# Reading a minibinder interface, mutation by mutation

The target is a transcriptional regulator from Mycolicibacterium, or possibly one domain of it.

Target sequence: MSHRFQGRCRYCDESFTVSQGDGVFFHLLHCDRCGEAKPIGFEELGELHLRYLESLPNGHCLLDAHRDAYVRVHIAVEPVSTADYRAGVHALAGECGCGGRFRFDAPPRCPVCRSTRITLAQGSGNQSM

The starting design is a 63-residue minibinder: SFRVREFRREGDELIVTDEDGNTYRAEVPKDVSPDDVVIFRFKDVVIALTRDNKVFVFERVPQ

The site on the target combines helical residues, including Phe42, Glu43, Leu50, Leu53, Tyr70 and Val71, with loop residues such as Phe25, His60 and Leu63. The binder meets it mainly with its β-strands. All structures and binding effects here come from computation, and none from measurement.

Each variant is compared with the working design, the best so far. Mutations are always in the binder.

## Phe40Gln

Q: Is Phe40Gln a good or bad idea for predicted binding?

A: A bad idea: predicted binding drops sharply. The binder's Phe40, on strand 4, lies against the target's Glu43, Gly46 and Leu50. With glutamine, the complex cannot be modelled reliably. Glycine leaves an open patch on a helix, which a flat ring probably covers better than a flexible amide.

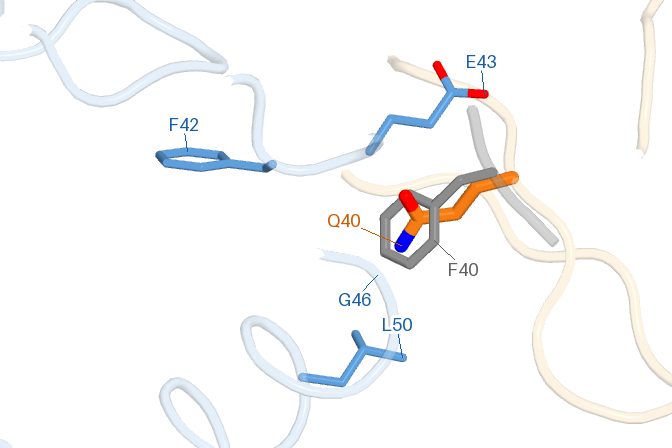
Phe40Gln near the target's Phe42, Glu43, Gly46 and Leu50, with the old side chain gray, the new one orange and target residues blue. These views use one predicted model apiece and draw its polar contacts as dashes; the text follows the consensus of the predictions, so the two can differ.

## Lys54Ala

Q: Is Lys54Ala likely to harm binding?

A: No, it is predicted to help. Lysine on strand 6 rests against the target's Cys61 and Leu62, while alanine only grazes Cys61. Elsewhere, the binder's Ile47 gains target Ile75, and its Val38 loses target Glu43. A small readjustment may be responsible, but the contacts offer no clear explanation. Ala54 joins the working design.

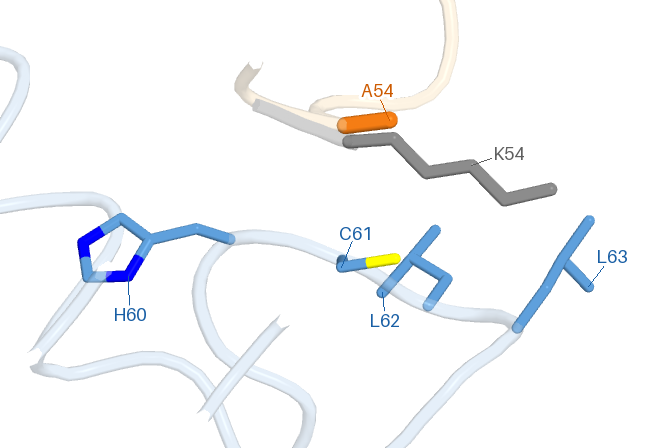
Lys54Ala beside the target's His60, Cys61, Leu62 and Leu63.

## Val55Thr

Q: Does Val55Thr favor or disfavor binding in the model?

A: It disfavors it. Threonine keeps valine's strand 6 contacts with the target's His60 and Val71 and adds a hydrogen bond to His60. That bond may not repay the cost of taking a hydroxyl out of water. Val55 stays.

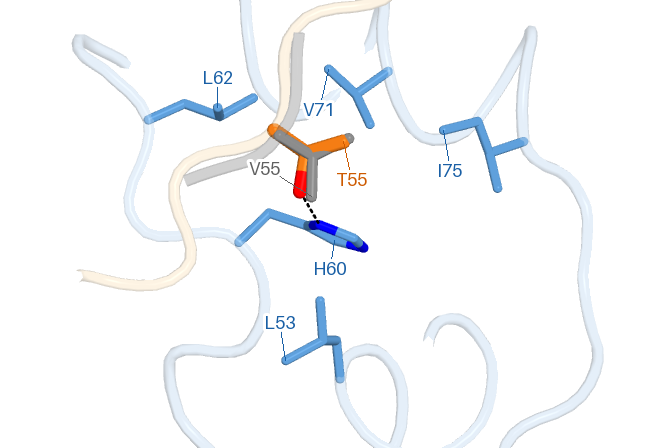
Val55Thr among the target's Leu53, His60, Leu62, Val71 and Ile75.

## Val57Asn

Q: Is predicted binding preserved, improved or reduced following Val57Asn?

A: Greatly reduced. Val57, on strand 6, nestles among the target's Tyr70, Val71, His74 and Ile75. Asparagine keeps only Tyr70, and the binder's Glu59 loses its hydrogen bond to that tyrosine. Although binder Val45 picks up target Ile75, this largely hydrophobic pocket seems poorly suited to an amide.

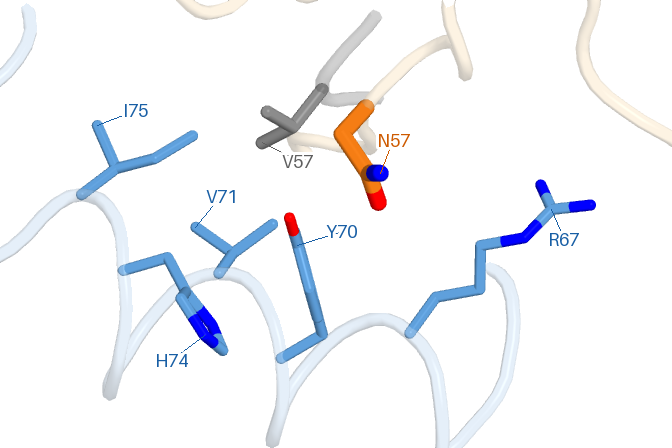
Val57Asn with the target's Tyr70, Val71, His74 and Ile75.

## Ala54Phe

Q: Does Ala54Phe reduce the binder's predicted affinity?

A: Yes, it does. Where alanine skims the target's Cys61, phenylalanine presses against Cys61, Leu62 and Leu63. The binder's Val38 regains target Glu43, while its Ile47 loses target Ile75. The ring may shift the binder unfavorably despite the added local contact. Ala54 stays.

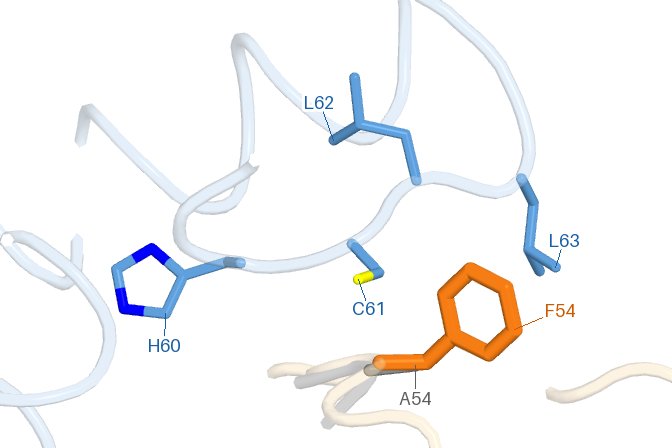
Ala54Phe beside the target's Cys61, Leu62 and Leu63.

## Phe42Val

Q: Is modelled binding worse or better with Phe42Val?

A: Better. On strand 4, the binder's Phe42 touches the target's Glu47, Leu50, Ile75 and Val77. Valine keeps only Glu47 and Leu50, but its neighbors gain: binder Lys43 hydrogen-bonds to the backbone of target Ala76, Val45 reaches target Ile75, and Val38 recovers target Glu43. The smaller, strand-friendly side chain plausibly lets the surfaces settle together. Val42 is carried forward.

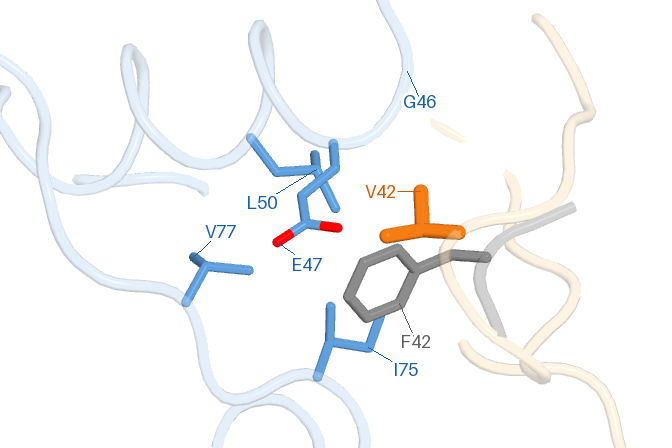
Phe42Val near the target's Gly46, Glu47, Leu50, Ile75 and Val77.

## Val37Ile

Q: Is Val37Ile a good or bad idea, going by the prediction?

A: Neither, really: predicted binding holds steady. Both residues only brush the target's Phe25 from strand 4, so the extra carbon seems to have little to do. The working design keeps Val37.

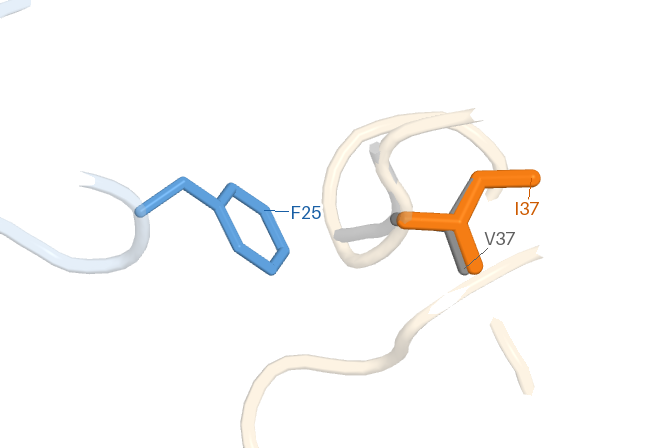
Val37Ile near the target's Phe25.

## Leu49Ile

Q: Is Leu49Ile expected to harm binding?

A: Yes, it is predicted to be very harmful. Leu49, on strand 5, meets the target's Phe42. Isoleucine leaves that ring for target Leu50 and Leu53, while binder Glu27 gains a backbone hydrogen bond to target Arg67. The isomers are similarly hydrophobic, so shape is the likely issue: isoleucine branches closer to the backbone.

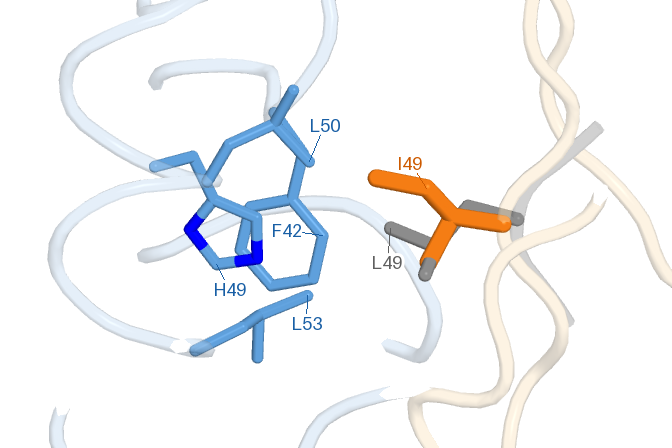
Leu49Ile among the target's Phe42, His49, Leu50 and Leu53.

## Asn53Phe

Q: Does Asn53Phe favor or disfavor predicted binding?

A: It strongly disfavors it. Both side chains touch the target's Leu53 from strand 6, and binder Val42 gains target Gly46. These contacts do not explain the drop, though the ring may be too bulky here.

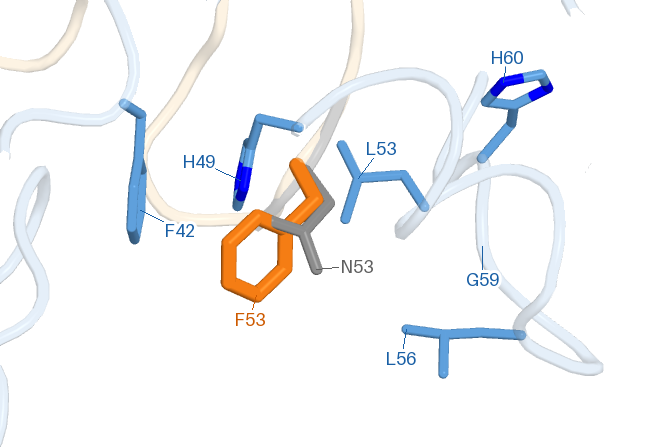
Asn53Phe near the target's His49, Leu53, Leu56 and His60.

## Leu49Met

Q: Is modelled binding preserved, improved or reduced following Leu49Met?

A: Reduced. Methionine keeps the target's Phe42 and adds His49, but the binder's Val55 loses target His60. Retaining Phe42 may explain why it fares less badly than isoleucine, while its flexible chain probably fits less snugly than leucine. Leu49 stays.

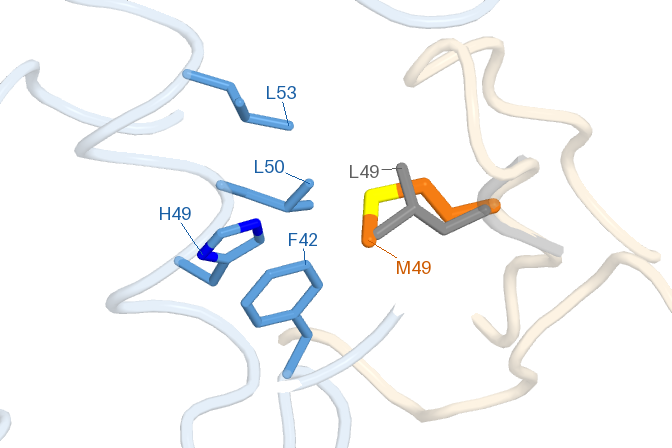
Leu49Met among the target's Phe42, His49, Leu50 and Leu53.

## Phe56Ile

Q: Does Phe56Ile reduce computed affinity for the target?

A: No, it leaves it about as is. Phe56, on strand 6, now leans on the target's Leu63, whereas isoleucine finds no consistent partner. That contact apparently contributes little. The working design keeps Phe56.

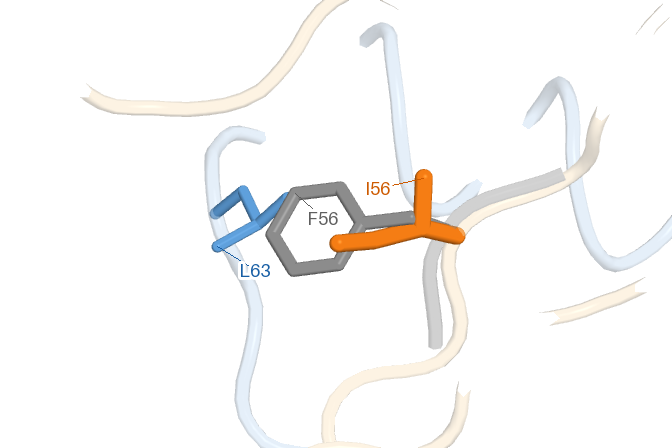
Phe56Ile near the target's Leu63.

## Phe40His

Q: Is predicted binding worse or better with Phe40His?

A: Much worse. Phenylalanine covers the target's Glu43 and Gly46, but histidine, like glutamine, yields no dependable model of the complex. A smaller, polar ring is apparently not enough, suggesting that this patch needs a broad hydrophobic face.

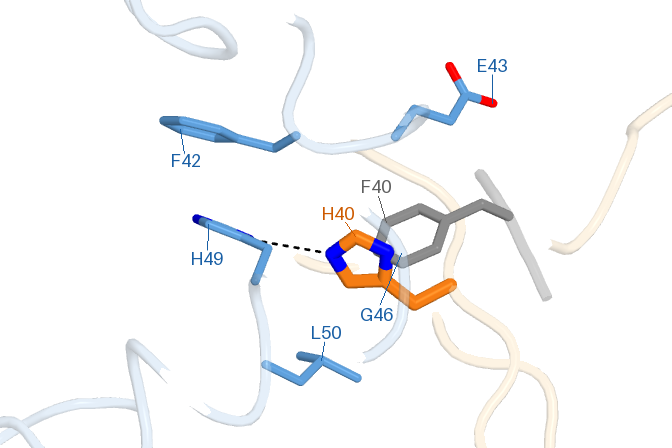
Phe40His near the target's Phe42, Glu43, Gly46 and Leu50.

## Val38Glu

Q: Is Val38Glu a good or bad idea for modelled binding?

A: A bad idea: predicted binding falls steeply. Val38, on strand 4, touches the target's Phe25 and Glu43. Glutamate keeps Phe25 but brings its negative charge close to Glu43, and repulsion is the likely problem. Binder Phe40 also loses target Gly46. New contacts from binder Val42, Leu49 and Phe56 do not make up the difference.

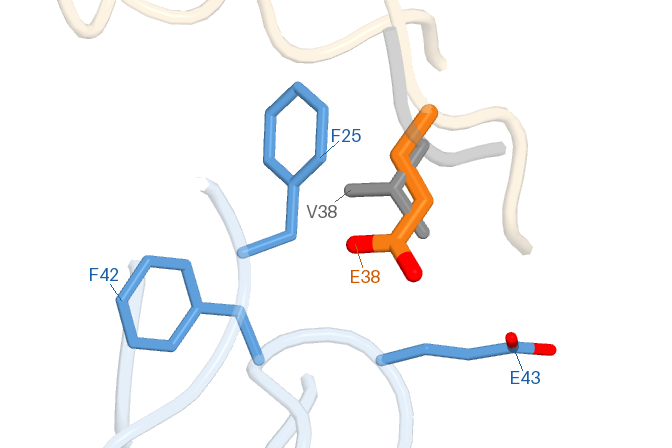
Val38Glu with the target's Phe25, Phe42 and Glu43.

## Asn53Met

Q: Is Asn53Met likely to harm binding?

A: Yes, it is predicted to be harmful, though less so than phenylalanine. Methionine touches the target's Leu53 just as asparagine does, so again the contacts give no reason. Both replacements are larger and greasier, hinting that compactness or polarity matters. Asn53 stays.

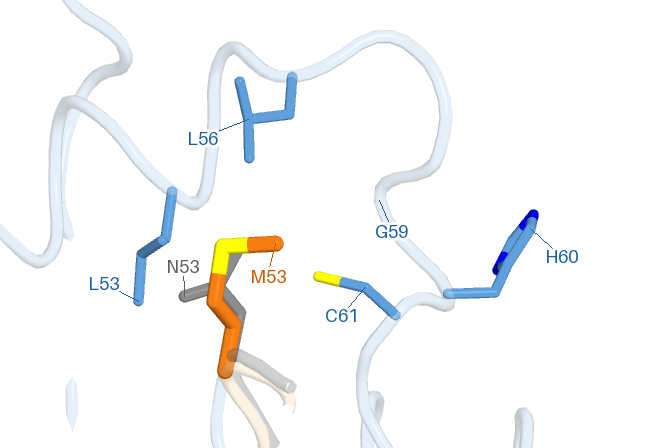
Asn53Met near the target's Leu53, Leu56, His60 and Cys61.

## Val38Leu

Q: Does Val38Leu favor or disfavor binding in the model?

A: It favors it. Leucine keeps the target's Phe25 and Glu43 and extends to its Phe42. Binder Val42 also gains target Gly46, and Leu49 gains target Phe25. Those neighboring gains appeared with glutamate too, so the benefit more likely comes from reaching between the aromatic rings without a charge. Leu38 enters the working design.

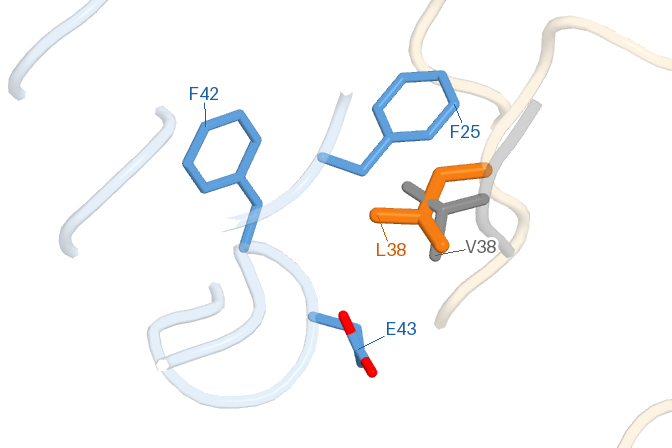
Val38Leu with the target's Phe25, Phe42 and Glu43.

## Ala54Lys

Q: Is predicted binding preserved, improved or reduced following Ala54Lys?

A: Preserved. Alanine now skims the target's His60 and Cys61, and the restored lysine does likewise, also grazing Asp64. Alanine's earlier advantage therefore seems to depend on the surrounding design. Ala54 stays.

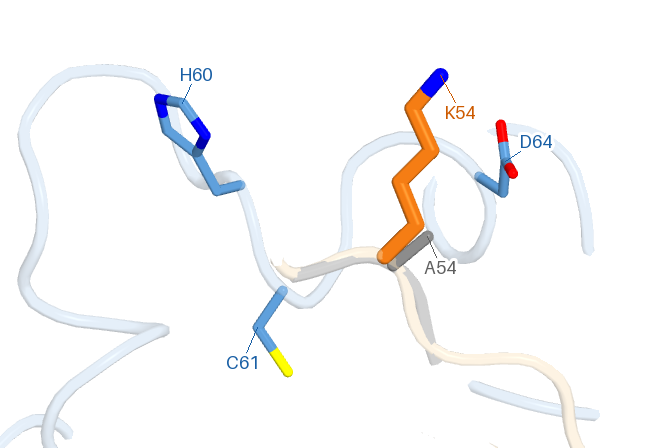
Ala54Lys beside the target's His60, Cys61 and Asp64.

## The resulting design

The best design carries Val38Leu + Phe42Val + Lys54Ala. Its predicted binding is far better than the starting design's, and its interface is modelled with confidence.

Final sequence: SFRVREFRREGDELIVTDEDGNTYRAEVPKDVSPDDVLIFRVKDVVIALTRDNAVFVFERVPQ

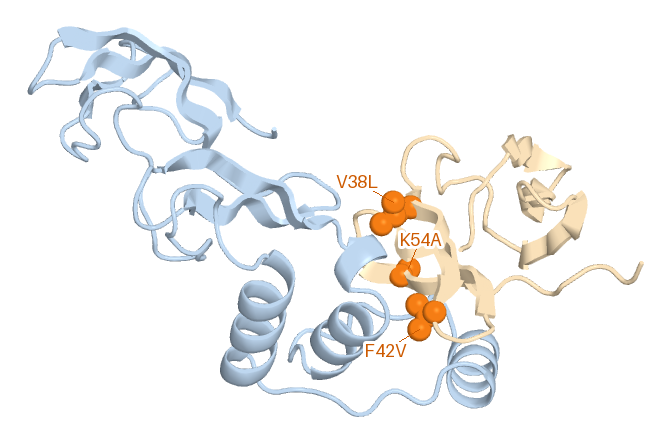
The final complex, with the target pale blue, the binder pale orange and side chains that differ from the start as orange spheres.

## What this target wants

The predictions favor a hydrophobic strand surface with carefully matched shapes. On the binder, that means Phe40 over target Gly46, Leu38 and Leu49 against target Phe25 and Phe42, and Val57 beside target Tyr70 and Val71. They prefer valine to phenylalanine at binder position 42, valine to threonine at 55, and compact asparagine at 53. Positions 37 and 56 tolerate isoleucine, and 54 accepts alanine or lysine in the final setting.

Polar contacts complete the modelled interface, though no variant tests them directly: binder Glu27 and Lys43 form salt bridges with target Arg67 and Glu47, respectively, and binder Glu59 hydrogen-bonds to target Tyr70.

The predictions argue against polar replacements at binder positions 40, 55 and 57, a negative charge at 38, isoleucine or methionine at 49, large hydrophobic residues at 53, and phenylalanine at 54.